Researcher: A phenylalanine on a helix of our target, the putative mRNA interferase YoeB from Bacteroidota, is ringed by side chains from a nanobody binder. Both chains are numbered sequentially, without an antibody numbering scheme.

The target is: MSFGFTSQFKKDFKKLKSENSKLSSKVMELLFSIEDCLNRPLEGIGQPELLKGNLARCYSRRINQKHRLIYTYSSKDKIELISCYGHYSDK

The starting nanobody is: QVQLQESGGGLVQAGGSLRLSCAASGSIRDVIFYTWYRQAPGKQREWVATMDFDGDVSYASSVEGRFTLSRDNAKNTVYLQMNSLKPEDTAVYYCNLLNESRFYWGQGTQVTVSS

Structure prediction before any mutation:
Amino acid sequence: MSFGFTSQFKKDFKKLKSENSKLSSKVMELLFSIEDCLNRPLEGIGQPELLKGNLARCYSRRINQKHRLIYTYSSKDKIELISCYGHYSDK
Amino acid sequence: QVQLQESGGGLVQAGGSLRLSCAASGSIRDVIFYTWYRQAPGKQREWVATMDFDGDVSYASSVEGRFTLSRDNAKNTVYLQMNSLKPEDTAVYYCNLLNESRFYWGQGTQVTVSS
Repeated sequence: MSFGFTSQFKKDFKKLKSENSKLSSKVMELLFSIEDCLNRPLEGIGQPELLKGNLARCYSRRINQKHRLIYTYSSKDKIELISCYGHYSDK
Repeated sequence: QVQLQESGGGLVQAGGSLRLSCAASGSIRDVIFYTWYRQAPGKQREWVATMDFDGDVSYASSVEGRFTLSRDNAKNTVYLQMNSLKPEDTAVYYCNLLNESRFYWGQGTQVTVSS
């Protein structure tokens, strides 16, 4: 199992950390849960859900009320981390 | 494959200092995060500090100002300098590394702070 880190995710992670260092810890906990739940993508912490519409095939986990971790499975055991700042359903 | 070896734990009086080391063996190319966690008996694992992919460090509020996370690239080692130790800092401290393949854990090192 592996994680791919996009430039958008890295940029977002820096924003989270500057806003509140505890949010970076929450992201790490979500990554642990994703790894533990590889064959069960809707289980684990952060209320995982499969997104629809423009974000079809993406999963979301809750960082806090404002922020979501967005990711997708690029293969059975590879996960691409897309973003972690803000909320995708503002519209 | 990466192996992590923590060292530097021990018994210290309140107000004292310790420096924990986490030495990585094997290839540590593409390391994304170095993290220290701690766990006291009967409690959940607690995040302590993380160094990110740019070398910037964030700390739990309970240790900020007292603990410093640093890295020696030549030795493939990260350090956790712990100053002004308190009895509530007593725990097993674990080093964790995330590279582009997976998480790696050390075996832990015991830190005991007596009052």

Modeller: That is the target's F32. Nearby lie a strand carrying its F3 and F5, and a helix carrying its K10, F13, K14 and K17. All structures and outcomes here are computed, not measured, and may be mistaken.

Researcher: Does F53->Y/N96->Q make the nanobody a weaker binder?

Modeller: Yes, it is predicted to be weaker, so the starting design remains the current lead. F53 in CDR2 rests on target K10, F13 and K14, and N96 in CDR3 on target F32. The candidate has no reliable pose, so its contacts cannot explain the loss.

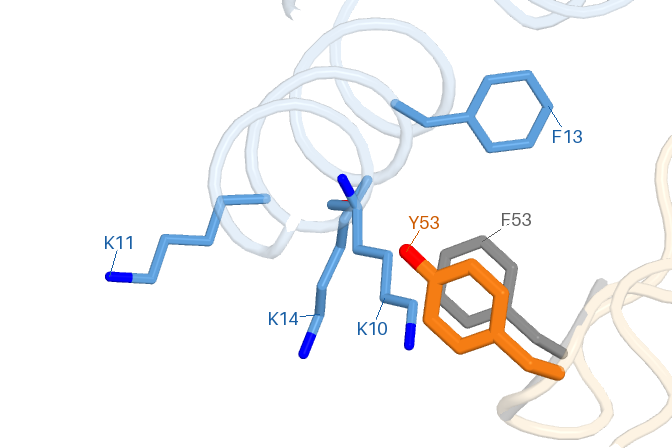
F53->Y is shown with the old side chain in gray, the new one in orange, and target K10, K11, F13 and K14 in blue. Throughout, dashed lines are the polar contacts of just the one model drawn; a bond that most other predictions lack is treated as absent in the text.

Researcher: Is F33->Y/R102->K bad news for binding?

Modeller: Yes, predicted binding suffers. F33 in CDR1 lies against target F13 and M28, while R102 in CDR3 only grazes target M1 and E35. A hydroxyl may be unwelcome in that greasy patch, but the new pose is too uncertain to tell.

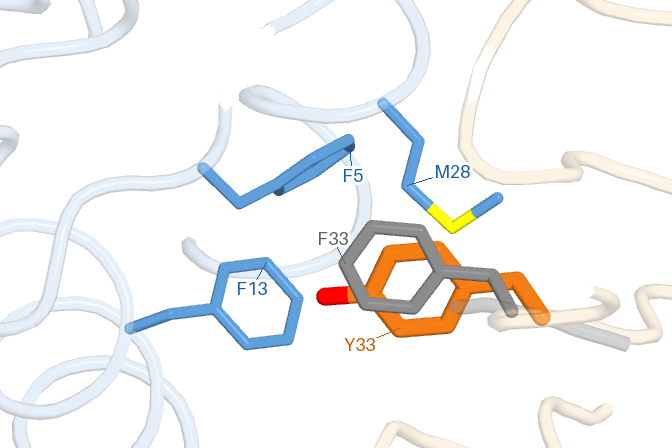
F33->Y is shown with target F5, F13 and M28.

Researcher: What is your verdict on T35->Y/F53->W?

Modeller: Neutral: predicted binding is about flat, and neither substitution is kept. W53 has the same partners as F53. In CDR1, T35 hardly reaches target M28, whereas Y35 meets target F32. Binder R45 also gains that ring and a salt bridge to target D36, but binder F103 and W105 lose the ring. Gains and losses may cancel.

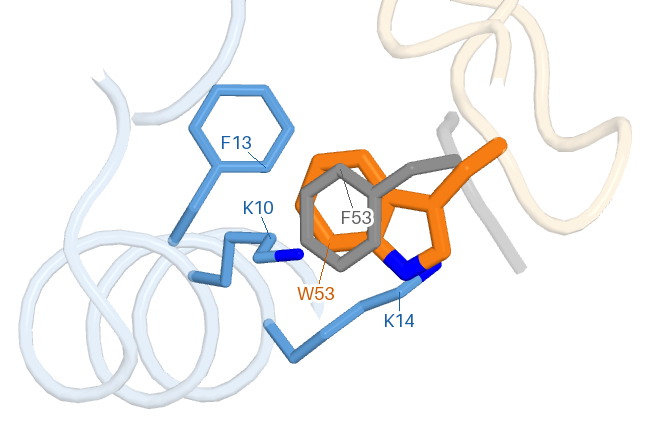
F53->W is shown with target K10, F13 and K14.

Researcher: Would F33->Y/E100->K weaken binding?

Modeller: Yes, in the prediction, and no dependable pose emerges. In the current lead, E100 in CDR3 forms a backbone hydrogen bond with target F3. Both candidates with Y33 fare worse, which casts suspicion on it, though neither isolates it.

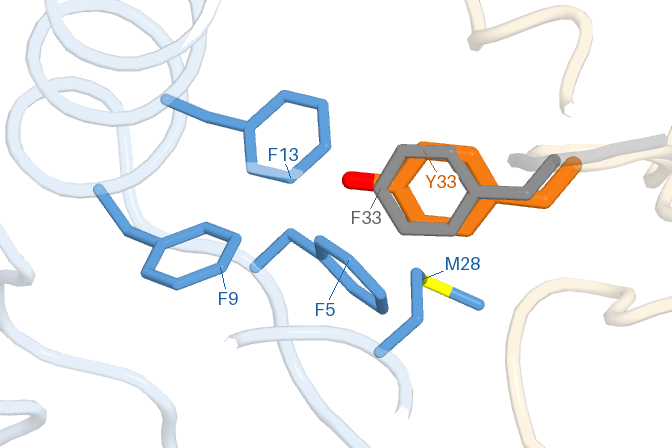
F33->Y is shown with target F5, F9, F13 and M28.

Researcher: Does I32->F/F53->W spell trouble?

Modeller: No, predicted binding rises sharply, and this becomes the current lead. In CDR1, I32 touches only target F5, while the new ring also reaches target K10. W53 keeps target K10, F13 and K14. Aromatic faces suit both phenylalanines and the carbon stems of lysines. W53 brought no net gain alongside Y35, so the new phenylalanine may matter more, or the two may cooperate.

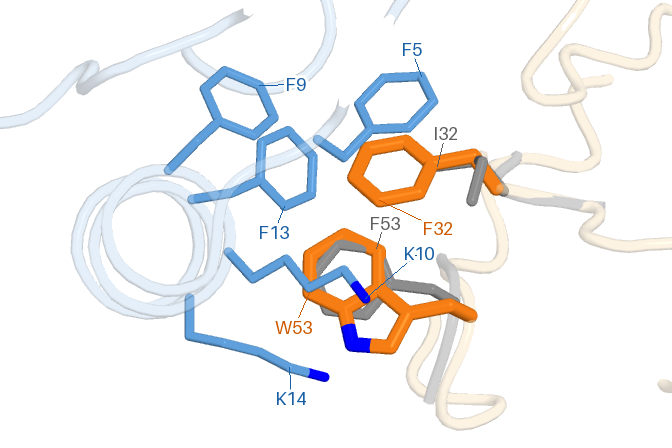
I32->F/F53->W is shown with target F5, F9, K10, F13 and K14.

Researcher: How do you judge E100->S/F103->K?

Modeller: Very unfavourable; computed binding falls steeply. S100 preserves the backbone bond to target F3. But F103 in CDR3 spans target F3, L31, F32 and E35, and K103 retains only F32. Putting a charge in this largely hydrophobic patch is the likelier cause.

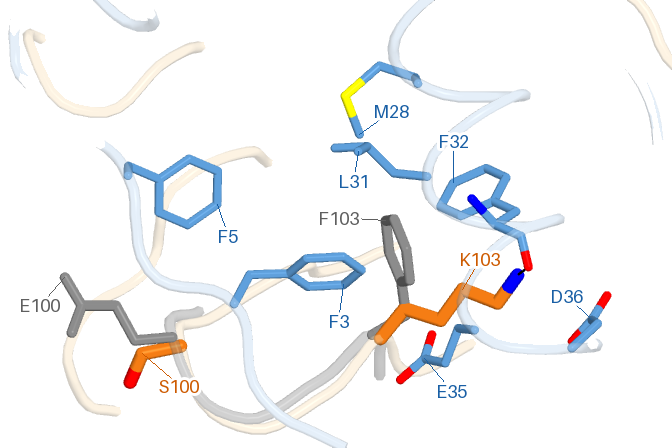
E100->S/F103->K is shown with target F3, F5, M28, L31, F32, E35 and D36.

Researcher: Is the binder weaker with Y34->M/N99->I?

Modeller: Stronger, in fact, by prediction, and both substitutions join the current lead. Position 34 in CDR1 has no steady target contact either way, and position 99 in CDR3 gives up a faint touch on target F5. The effect may be indirect, through loop shape: binder S101 now meets target S2 and hydrogen-bonds to the backbone of F3, although binder L98 leaves F3.

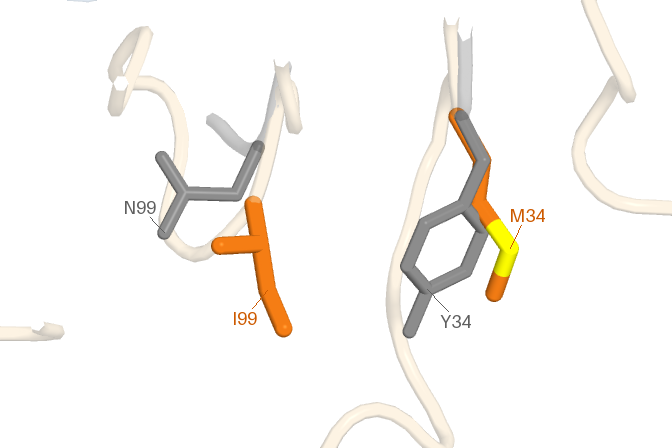
Y34->M/N99->I is shown, with no target residue near enough to draw.

Researcher: Is N96->R bad news?

Modeller: Yes, modelled binding suffers. Arginine still lies on target F32, but framework W105 loses that ring, and binder D52 loses its salt bridge to target K17. The longer side chain may crowd its neighbours and shift the fit.

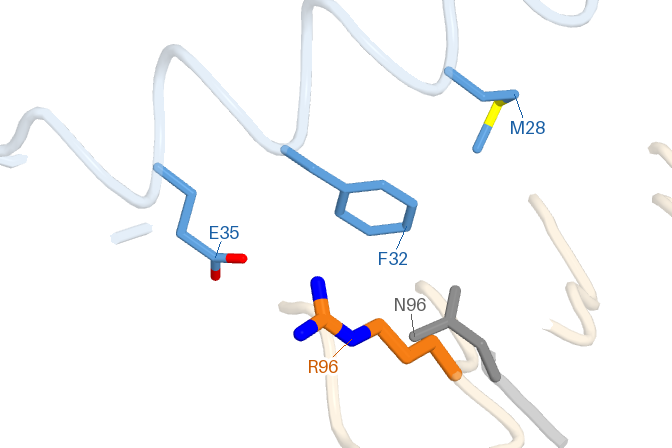
N96->R is shown with target M28, F32 and E35.

Researcher: What verdict would you give F32->Y/D52->T in the binder?

Modeller: Strongly unfavourable in the prediction. Binder F32 touches target F5, F9 and K10 in the current lead, and tyrosine loses F9. In CDR2, T52 touches target F13 and hydrogen-bonds to K17, but D52's salt bridges to K14 and K17 vanish, as does binder D56's to K14. Lost charge pairing probably hurts, though the tyrosine may contribute.

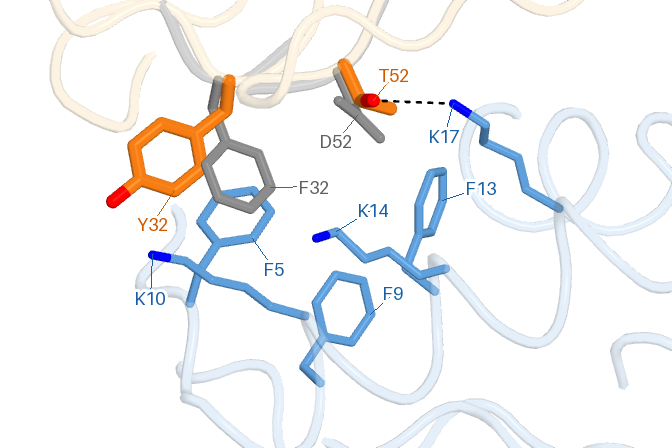
F32->Y/D52->T is shown with target F5, F9, K10, F13, K14 and K17.

Researcher: Does F32->L/W53->Y leave us with a weaker binder?

Modeller: Yes, far weaker, as modelled. L32 keeps only target F5. Y53 holds target K10 and bonds to its backbone, but gives up F13 and K14. Binder D52 and D56 also lose their bridges to K14. Both replacements are smaller and probably cover this helix less well.

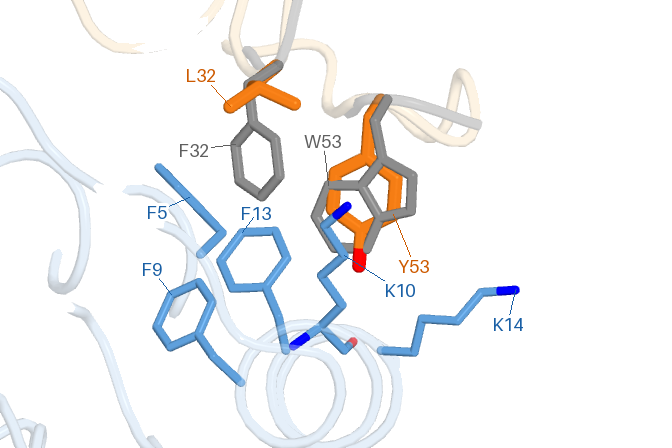
F32->L/W53->Y is shown with target F5, F9, K10, F13 and K14.

Researcher: Is S101->G bad news for binding?

Modeller: No, good news: predicted binding rises, and G101 enters the current lead. This CDR3 position loses serine's contact with target S2 and its extra bond to F3, but keeps the backbone-to-backbone bond with F3. Binder R102 gains a bond to the backbone of target M1, and framework W47 reaches target S21. Glycine's flexibility may let the loop settle against the strand.

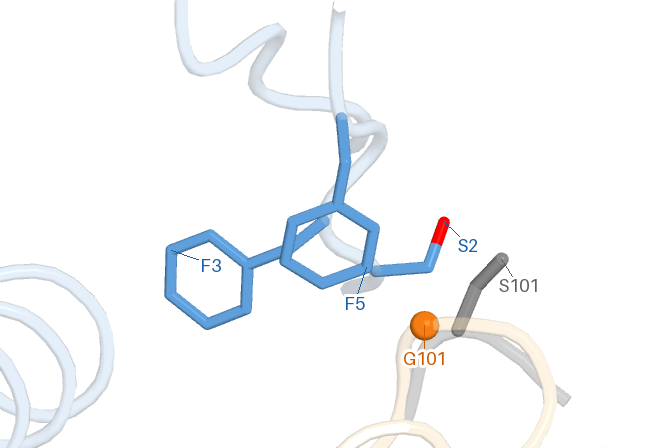
S101->G is shown with target S2, F3 and F5.

Researcher: What is the verdict on D56->L/F103->Y?

Modeller: Unfavourable; expected binding goes down. L56 in CDR2 trades a salt bridge with target K14 for a backbone hydrogen bond to K17. Y103 keeps target F3, L31 and F32 but loses M28, which binder W47 and T50 pick up. Either the missing charge or the added hydroxyl could be responsible.

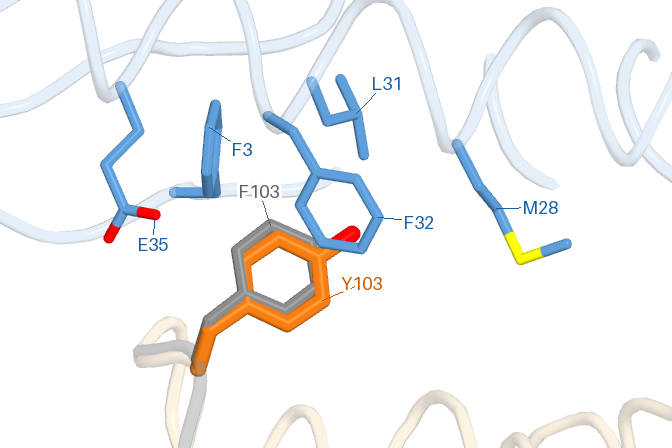
F103->Y is shown with target F3, M28, L31, F32 and E35.

Researcher: Would G101->N weaken the binder?

Modeller: Yes, it is predicted to. Asparagine keeps the backbone bond to target F3 and adds side-chain contact there, yet binder R102 loses target S2 and its bond to M1. As with serine, a side chain here seems to hinder the neighbour's placement.

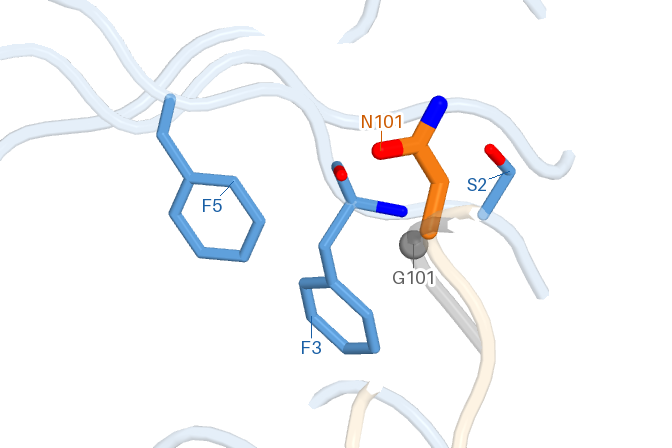
G101->N is shown with target S2, F3 and F5.

Researcher: Is the binder's F32->W/R102->Y a setback?

Modeller: Yes, computed binding suffers. W32 keeps target F5 but loses F9 and K10, so a bigger ring need not fit better. Y102 lies against target M1 and S2 without arginine's hydrogen bond. Either loss could matter.

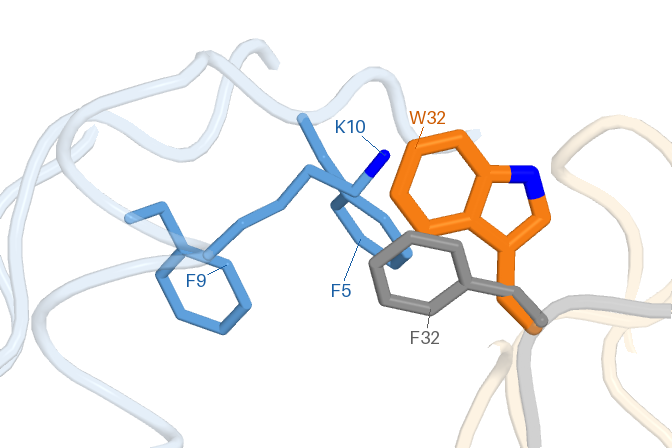
F32->W is shown with target F5, F9 and K10.

Researcher: How would you rate W53->D/F103->N?

Modeller: Very unfavourable; predicted binding plunges. D53 forms a salt bridge with target K10 but abandons tryptophan's broad packing, and binder D52 and D56 lose K14. N103 touches only target S2, leaving F3, M28, L31 and F32. Small polar groups apparently cannot replace these rings.

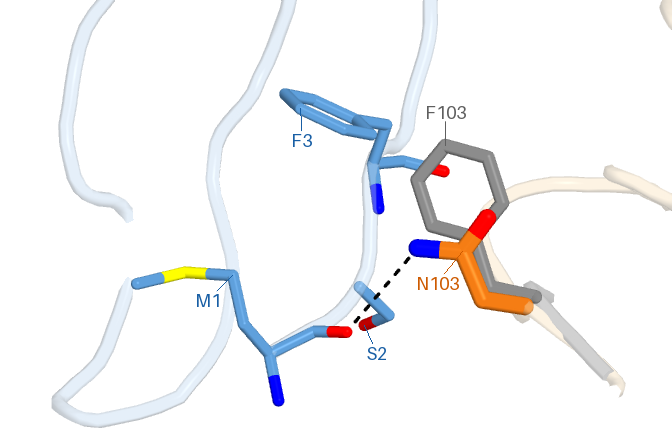
F103->N is shown with target M1, S2 and F3, the old binder laid onto the new pose.

Researcher: Does F103->W make a weaker binder?

Modeller: Yes, according to the prediction. Tryptophan keeps target F3, L31 and F32 and gains a hydrogen bond to E35. However, it loses M28, and binder N96 loses target F32. Tyrosine also lost M28, suggesting that phenylalanine fits this space best.

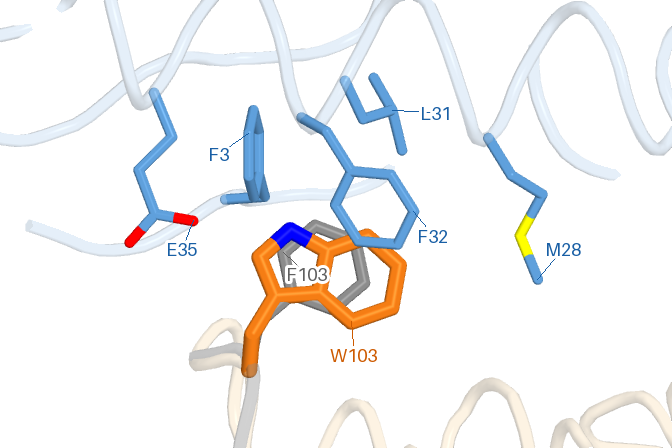
F103->W is shown with target F3, M28, L31, F32 and E35.

Researcher: Which design comes out best overall?

Modeller: The one carrying I32->F/Y34->M/F53->W/N99->I/S101->G. It is predicted to bind far better than the start, with a confidently modelled interface.

Its sequence is: QVQLQESGGGLVQAGGSLRLSCAASGSIRDVFFMTWYRQAPGKQREWVATMDWDGDVSYASSVEGRFTLSRDNAKNTVYLQMNSLKPEDTAVYYCNLLIEGRFYWGQGTQVTVSS

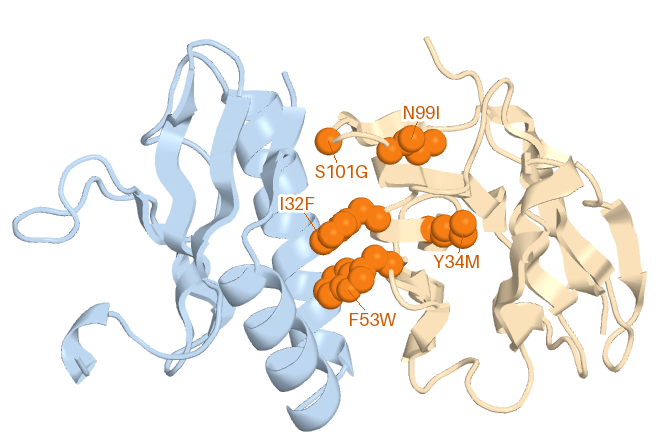
The final complex is shown with the target pale blue, the binder pale orange and the changed side chains as orange spheres.

Researcher: So what does this target want from a binder?

Modeller: The predictions favour well-fitted aromatic rings with acids alongside. On the binder, that means phenylalanine at 32 against target F5, F9 and K10, phenylalanine at 33 against F13 and M28, and tryptophan at 53 across K10, F13 and K14. Binder D52, D54 and D56 pair with target K14, and D52 also with K17.

Binder F103 covers target F3, M28, L31 and F32, with binder Y37, N96 and W105 also surrounding that last ring. Along the target's strand, the predictions favour glycine at binder 101, with R102 bonding to the target's first residue. M34 and I99 help as a pair, apparently indirectly.

They argue against arginine at 96, serine or asparagine at 101, and tryptophan at 103. Less certainly, since these came in pairs, avoid removing the CDR2 acids or replacing the interface phenylalanines with tyrosine, smaller residues or charged ones. An added hydrogen bond or salt bridge does not appear to repay lost packing.